# Designing a nanobody against the ascorbate-specific PTS EIIA component

The target is the ascorbate-specific PTS system EIIA component from Lacrimispora.

Target sequence: MSIINEKCIALRLDASDAQEGIVKAGQVLLQEGYIRQEYIDAMLKNFEKNGPYFAIAPGFAMPHARPEDGVIQSGISLITLKTPVPFGSSNDPVKLIMALATSSDNEHLEFMTKIAGILGKEQVIERLYQCMTADEAMSIINND

Starting nanobody, numbered sequentially like the target: EVQLVESGGGLVQAGGSLRLSCVASGIDYPLVTQAWYRQPPGNERDWVATIFAGGFSPADSVKGRFTVSRDNAKNTLYLQMNSLEPEDTATYYCWDFFWDIWGQGTLVTVSS

Structure prediction before any mutation:
């Protein structure tokens, strides 16, 4: 079972800064009915207050907020940026953003475990960044 | 319930070393991403380093001096601080990305 809906993958987007990158990653989830607008607002607030803690691997960021901040159903988005942007982290510049929304603590653990598995794959961030189609990205996420 | 407890802080001379520990309890899952933050006296909290998938990403200000490691069997996150400077004086906090929870902090004072 895939943890990501193909429609939640948007490749080679433009973003002028980290905030726009977070917004666009969240808008993918919003458009597909996973979250309300307030969830995007919460992710931006978390970034403003806590800094780039979610920029957790070279070129990769995973913004998220709490279930009560506007999650409708659990899901993740994946976007890549034509021009990588700084988040203020030693992992800068960020070029791949995965927004995470989970509706419960149990689902949060389940999704985080699967994401950790994906990020443990060899060269996975660069492989995902080079994808030109959602099908390519889905193949990397779902397969070894 | 999930809790984080930091330890290992104290007074150390400039140029010295110190190792902080953060023990996580109430956890029955693989630890994935954790981070260290610090709050210097009278200043805002700053990100120090994040550990992920066996590697770590330090802030530029501590790169080459601080390292992060984790003992998964003990659910313990470590911060090894070398070549300490007075500017490293702060309360150090650990944070778990998954649970979005903080420890109580441990004070490190670096004297000239």
């Amino acid at each position: 079972m895939s943890i990501i809906n193909e429609k939640c993958i948007a490749l080679r987007l433009d973003a002028s800064d980290a905030q726009e990158g977070i917004v666009k990653a969240g808008q993918v989830l919003l458009q597909e009915g996973y979250i309300r607008q307030e969830y995007i607002d919460a992710m931006l607030k978390n970034f403003e207050k806590n800094g780039p803690y979610f920029a957790i691997a070279p070129g990769f960021a995973m913004p998220h907020a709490r279930p009560e901040d506007g999650v409708i159903q659990s899901g993740i988005s994946l976007i890549t940026l034509k021009t990588p942007v700084p988040f203020g982290s030693s992992n800068d510049p960020v070029k791949l953003i995965m927004a995470l929304a989970t509706s419960s603590d149990n689902e949060h653990l389940e999704f985080m475990t699967k994401i950790a598995g994906i990020l443990g794959k060899e060269q996975v961030i660069e492989r995902l960044y080079q994808c030109m189609t959602a099908d390519e990205a889905m193949s990397i996420i779902n397969n070894d | 319930e999930v809790q984080l407890v930091e330890s290992g802080g104290g007074l150390v001379q400039a140029g010295g070393s110190l190792r902080l520990s953060c023990v996580a309890s109430g956890i029955d899952y693989p630890l994935v991403t954790q981070a260290w933050y610090r709050q210097p006296p009278g200043n805002e909290r700053d990100w120090v380093a994040t550990i992920f998938a066996g590697g770590f990403s330090p802030a530029d200000s501590v790169k080459g001096r601080f390292t992060v490691s984790r003992d998964n069997a003990k659910n313990t996150l470590y911060l090894q601080m070398n070549s300490l400077e007075p500017e490293d004086t702060a309360t150090y906090y650990c944070w778990d990305f998954f649970w979005d929870i903080w420890g109580q902090g441990t004070l490190v004072t670096v004297s000239s």

All structures and effects on binding described here are computational predictions, not experimental measurements.

## 1. Pro58Tyr

Pro58Tyr, in CDR2, is expected to help. The proline already makes a backbone hydrogen bond to target Ser90. Tyrosine keeps it, adds a main-chain-to-main-chain bond and packs against the same serine. Proline has no amide hydrogen to donate, so replacing it plausibly lets the binder pair more fully with this target loop. Nearby, binder Phe52 reaches target Met112, and the backbone of binder Phe56 bonds to target Asn91. This variant becomes the incumbent.

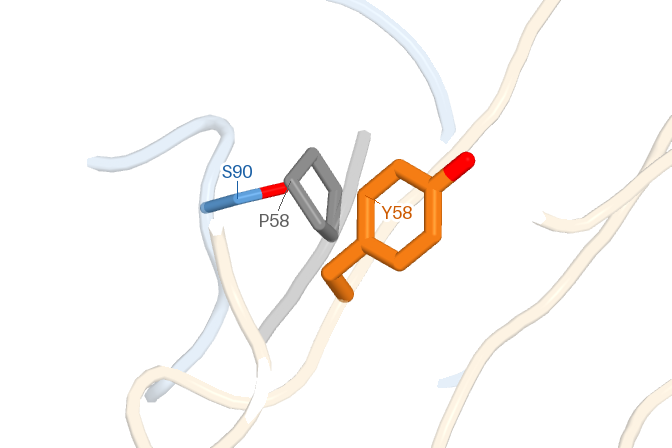
Pro58Tyr beside target Ser90, with the old side chain in gray, the new one in orange and the target in blue. Dashes in these pictures mark polar contacts in a single prediction; the text goes by what most predictions agree on, which may be fewer bonds.

## 2. Phe56Tyr/Ser57Asn

The CDR2 pair Phe56Tyr/Ser57Asn is expected to hurt badly. In the incumbent, the backbone of Phe56 bonds to target Ile56 and Asn91, while binder Ser57 bonds to target Ser89 and the backbone of Ala55. The variant has no reliably modelled binding position, so its contacts cannot be read. Asparagine may be too large for the serine's niche, but the two edits cannot be separated, and both are dropped.

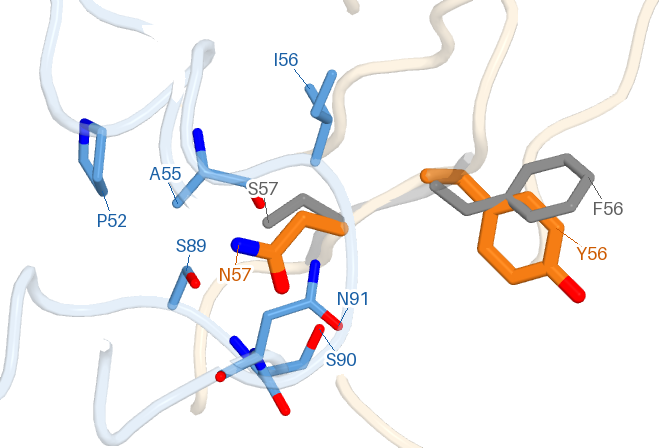
Phe56Tyr/Ser57Asn, laid onto the incumbent's pose, with target Pro52, Ala55, Ile56, Ser89, Ser90 and Asn91.

## 3. Gly54Phe

Gly54Phe, also in CDR2, is expected to make little difference. Glycine has no consistent contact with the target, whereas the new ring lies against target Ile56, Ala116 and Leu119. That looks like a good hydrophobic match, but binder Phe98 loses its contact with target His108, and gain and loss may cancel. The incumbent keeps its glycine.

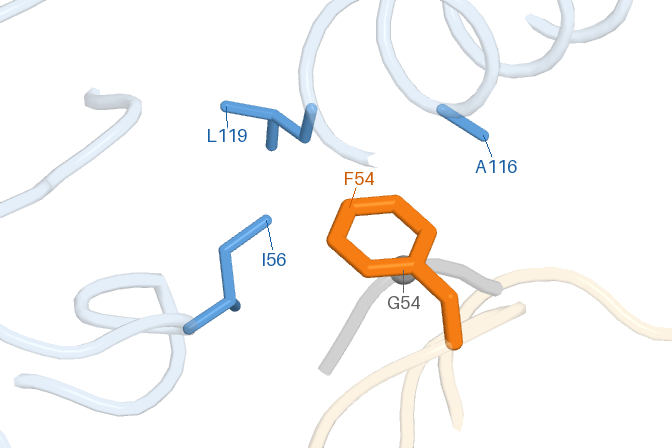
Gly54Phe with target Ile56, Ala116 and Leu119.

## 4. Ser57Thr

Ser57Thr is expected to hurt. The serine's hydrogen bonds to target Ser89 and the Ala55 backbone disappear, and threonine merely grazes target Ile56. The hydroxyl is still there, so the added methyl group may be awkward to accommodate between these target loops. Serine stays.

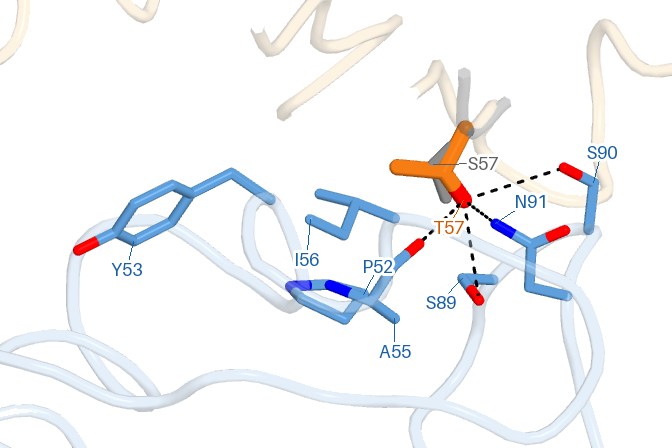
Ser57Thr among target Pro52, Tyr53, Ala55, Ile56, Ser89, Ser90 and Asn91.

## 5. Thr33Tyr

In CDR1, Thr33Tyr is expected to help a great deal. Threonine only brushes target Tyr53 and Met112, while tyrosine packs against both and hydrogen-bonds to target His64. It seems to fill an underused space, offering a ring to the nonpolar surfaces and a hydroxyl to the histidine.

Binder Leu31 also gains contacts with target Leu109 and Met112, and binder Phe52 with target Ala116, although binder Phe98 leaves target Asp105. The new incumbent carries Tyr33 and Tyr58.

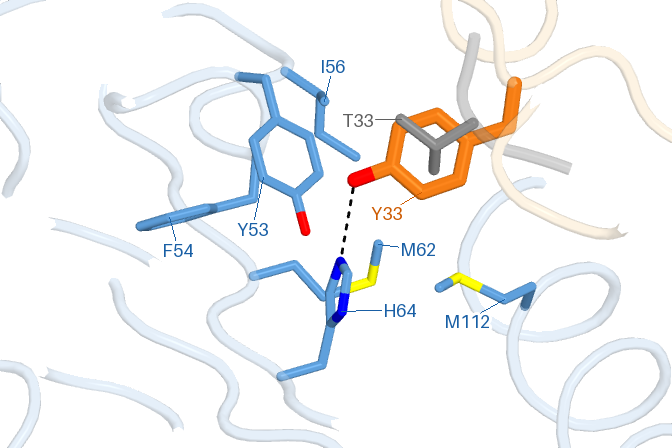
Thr33Tyr with target Tyr53, Phe54, Ile56, Met62, His64 and Met112.

## 6. Ser57Thr

With Tyr33 in place, Ser57Thr is expected to hurt severely. This time threonine keeps the bonds to target Ala55 and Ser89, packs on Ala55 and adds a bond to Asn91. Binder Phe52 and Ala53 gain contacts with target Leu119 and Ala116 respectively, while binder Leu31 loses target Leu109 and Met112.

The local contacts do not explain the penalty. Threonine fares worse whether or not it keeps the hydrogen bonds, which suggests a problem with its branched shape. The edit is discarded.

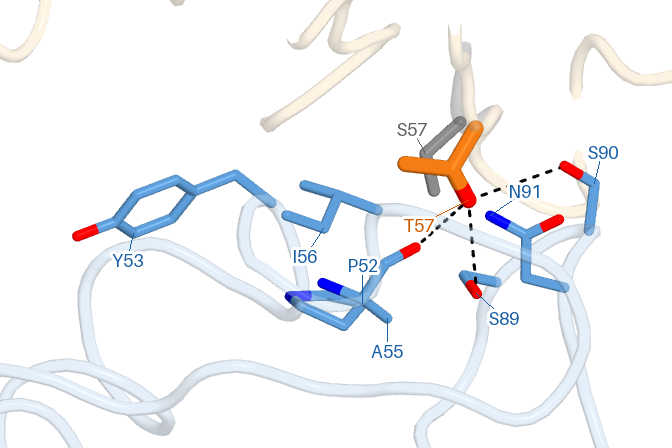
Ser57Thr in the Tyr33 design, with target Pro52, Tyr53, Ala55, Ile56, Ser89, Ser90 and Asn91.

## 7. Phe56Lys

Phe56Lys is also expected to hurt greatly. Both residues bond to target Asn91 through the backbone, and the lysine's charge finds no partner. Binder Leu31 again loses its two target contacts, while binder Phe52 gains target Leu119 and binder Phe98 gains target Asp105. Lysine might alter the conformation CDR2 prefers, but the contacts offer no clear cause. The incumbent stands.

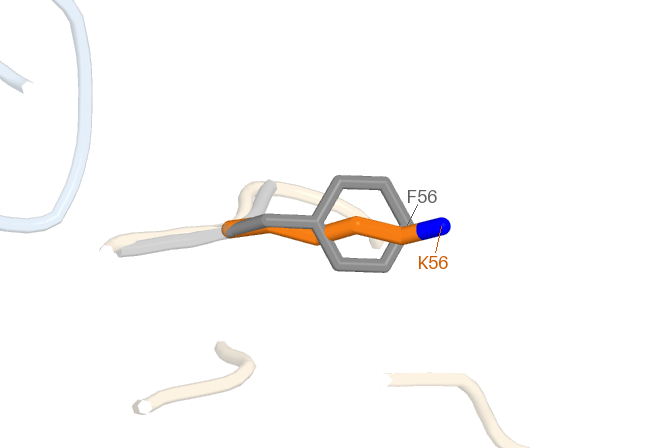
Phe56Lys, with no target residue close enough to be drawn.

## 8. Phe56Tyr/Ser57Thr

Together, Phe56Tyr/Ser57Thr are expected to hurt substantially. Tyrosine preserves the backbone bond to target Asn91. Threonine keeps the bonds to target Ala55 and Ser89, packs on Ala55 and adds a bond to Ser90, while binder Leu31 once more loses its contacts. Ser57Thr alone carries a large predicted penalty, so little can be concluded about Tyr56 beyond its failure to rescue the threonine. Neither edit is kept.

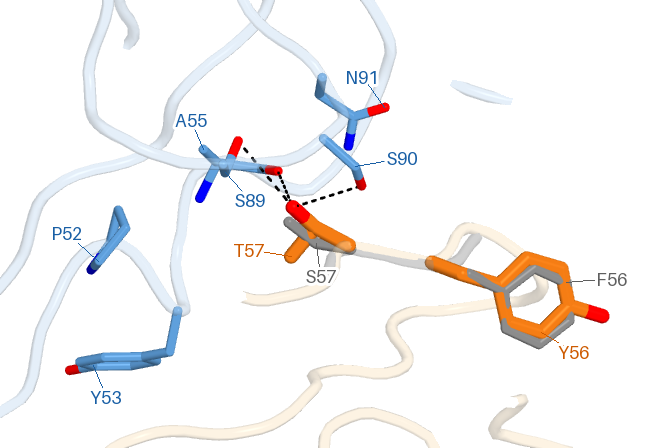
Phe56Tyr/Ser57Thr with target Pro52, Tyr53, Ala55, Ser89, Ser90 and Asn91.

## 9. Phe56Thr/Phe97Pro

Phe56Thr/Phe97Pro, spanning CDR2 and CDR3, is expected to help. Thr56 retains the backbone bond to target Asn91. At binder position 97, phenylalanine packs against target His64, His108 and Met112, whereas the compact proline sits against target Tyr53. Binder Tyr33 now reaches target Met62, binder Phe52 reaches target Ile115, and binder Tyr29 meets target Leu109.

Removing the large ring at 97 may let Tyr33 settle more deeply, and proline may stiffen CDR3, but neither edit can be credited alone. Binder Leu31 loses its contacts here too, so that loss is a poor explanation for the preceding setbacks. An unfavorable approach of binder Asp60 to target Asp92 disappears, as it does in variants 6 to 8, so it cannot by itself explain the gain. Both edits join the incumbent.

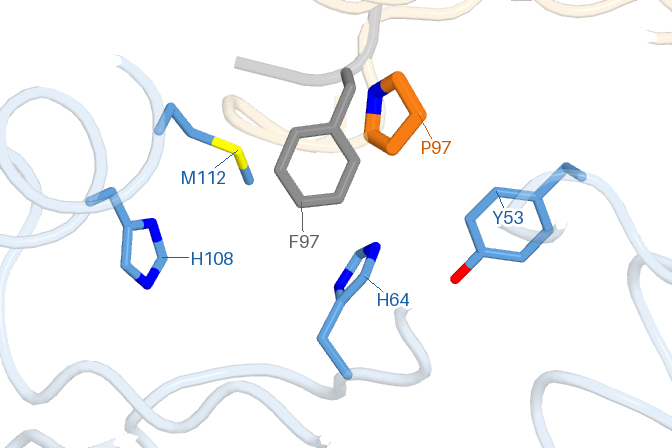
The Phe97Pro edit with target Tyr53, His64, His108 and Met112.

## 10. Tyr33Lys/Phe52Leu

Tyr33Lys/Phe52Leu is expected to hurt heavily. In the incumbent, Tyr33 packs against target Tyr53, Met62, His64 and Met112 and bonds to His64. Binder Phe52 covers target Ile56, Met62, Met112, Ile115, Ala116 and Leu119. Without these rings, the model cannot place the binder with confidence. Lysine would probably bury a charge and leucine would cover less of the hydrophobic patch, though their shares of the damage are unknown. Both aromatics stay.

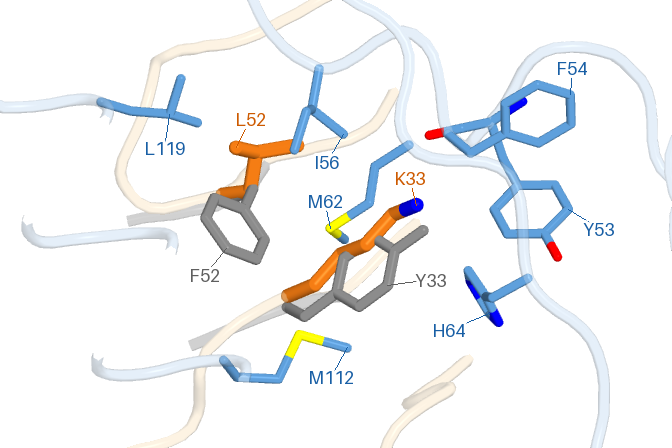
Tyr33Lys/Phe52Leu, laid onto the incumbent's pose, with target Tyr53, Phe54, Ile56, Met62, His64, Met112 and Leu119.

## 11. Pro97Thr

Back in CDR3, Pro97Thr is expected to hurt. Threonine packs against target Tyr53 just as proline does. Binder Tyr33 gains target Ile56 and binder Phe98 gains target Asp105, but binder Ser57 loses its bond to target Ser89. Since the local partner is unchanged, proline's advantage may lie in restraining the loop. It is retained.

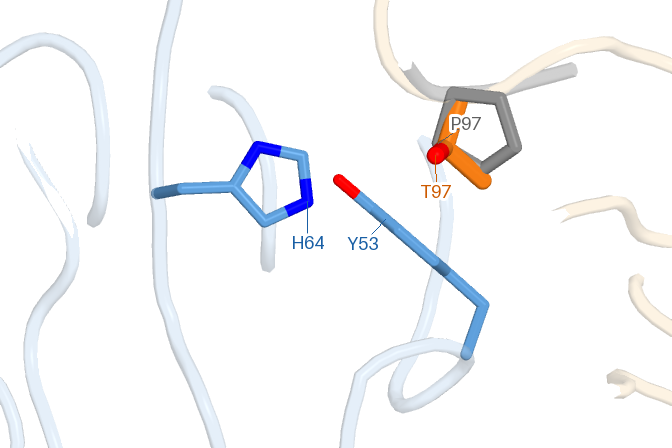
Pro97Thr with target Tyr53 and His64.

## 12. Phe98Asp

Phe98Asp is expected to leave binding about where it is. The CDR3 phenylalanine packs against target His108 and Leu109 and makes a backbone bond to target Arg66. Aspartate keeps that bond, hydrogen-bonds to His108 and touches both His108 and Met112, but gives up Leu109. A polar interaction apparently substitutes for the ring's packing, and the incumbent is unchanged.

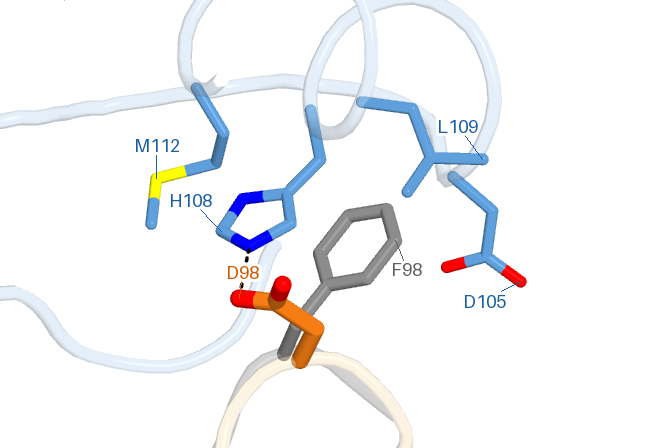
Phe98Asp with target Asp105, His108, Leu109 and Met112.

## 13. Ser57Gly/Phe98Asp

Ser57Gly/Phe98Asp is expected neither to help nor to hurt. Glycine gives up the serine's bonds to target Ala55, Ser89 and Asn91 and makes only glancing contact there. Asp98 again bonds to target His108, now without the backbone bond to Arg66, and binder Trp95 picks up target Asn50.

As Phe98Asp alone is predicted to be neutral, losing the hydroxyl at 57 seems to cost little. Set beside the threonine variants, this suggests that staying small matters more there than hydrogen bonding. Neither edit is adopted.

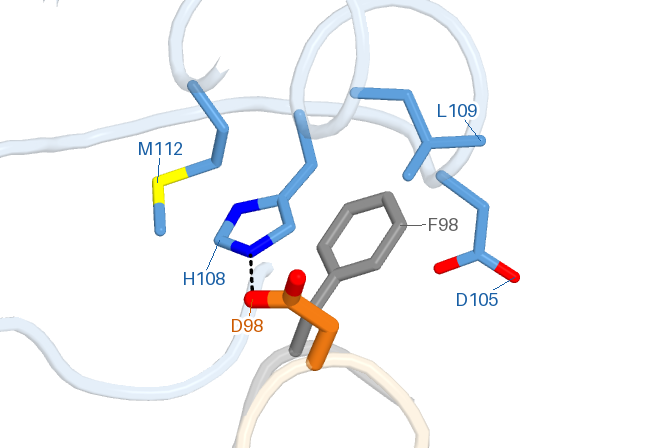
The Phe98Asp edit of this pair, with target Asp105, His108, Leu109 and Met112.

## 14. Phe98Ser

For Phe98Ser, no real change in binding is expected. Serine touches and hydrogen-bonds to target His108, but lacks the phenylalanine's contacts with target Leu109 and Arg66. Binder Tyr29 also loses Leu109. Aromatic, acidic and small polar residues all fare alike at 98, suggesting a permissive site whose constant feature is contact with His108. Phe98 remains.

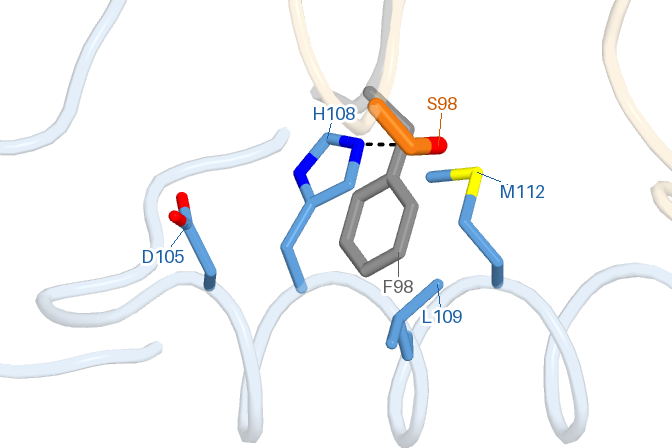
Phe98Ser with target Asp105, His108, Leu109 and Met112.

## 15. Trp99Lys

Trp99Lys, in CDR3, is expected to be roughly neutral. Tryptophan packs against target Asp105, whereas lysine forms a salt bridge with it, and binder Phe98 also comes into contact with that aspartate. The charges are complementary, but the cost of shedding water and losing the indole's packing may offset the attraction. The incumbent keeps Trp99.

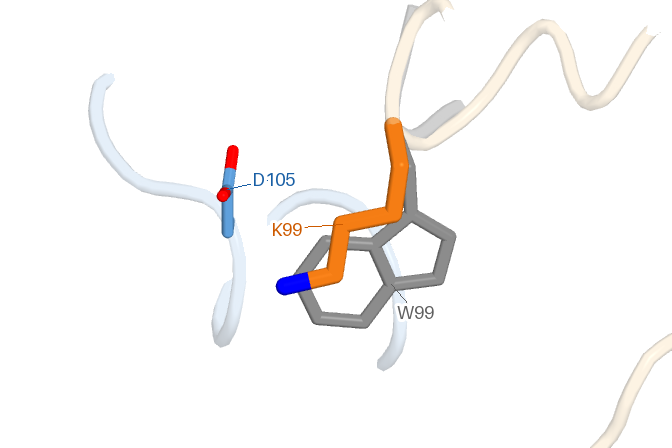
Trp99Lys with target Asp105.

## The best design and what the target wants

Variant 9 is the best overall. It carries Thr33Tyr/Phe56Thr/Pro58Tyr/Phe97Pro, has a confidently modelled interface and is predicted to bind far better than the starting nanobody.

Final sequence: EVQLVESGGGLVQAGGSLRLSCVASGIDYPLVYQAWYRQPPGNERDWVATIFAGGTSYADSVKGRFTVSRDNAKNTLYLQMNSLEPEDTATYYCWDPFWDIWGQGTLVTVSS

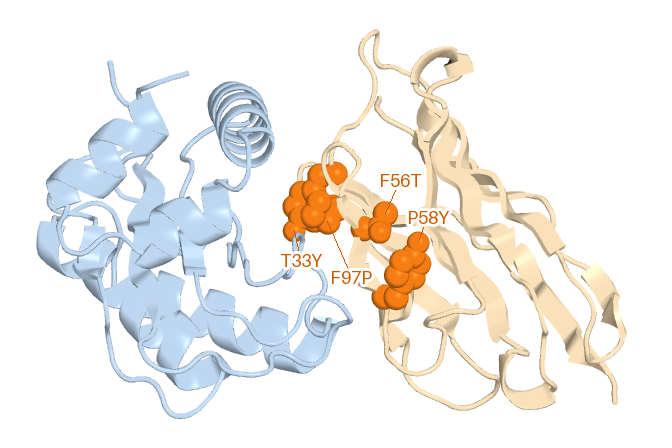
The whole final complex, with the target in pale blue, the binder in pale orange and the side chains that differ from the start as orange spheres.

The predictions favor an aromatic center. Tyrosine at binder position 33, the largest single gain, fits among target Tyr53, Met62 and Met112 and bonds to His64. Beside it, binder Phe52 covers the hydrophobic patch extending from target Ile56 to Leu119. Binder Trp47, Thr50, Trp95 and Pro97 surround target Tyr53, and binder Tyr37 bonds to the backbone of target Asn50. Of these supporting positions only 97 is varied, and there proline is preferred to threonine.

Along target Ser89 to Asn91, the predictions favor backbone hydrogen bonds from CDR2, with tyrosine rather than proline at binder position 58 and a very small residue at 57. Threonine suits position 56, at least alongside Pro97. Binder positions 54, 98 and 99 tolerate the changes tried, with no expected gain from their new contacts.

The changes to avoid, on these predictions, are threonine at 57, lysine at 56, the Tyr56/Asn57 combination, and trading the central aromatics at 33 and 52 for lysine and leucine.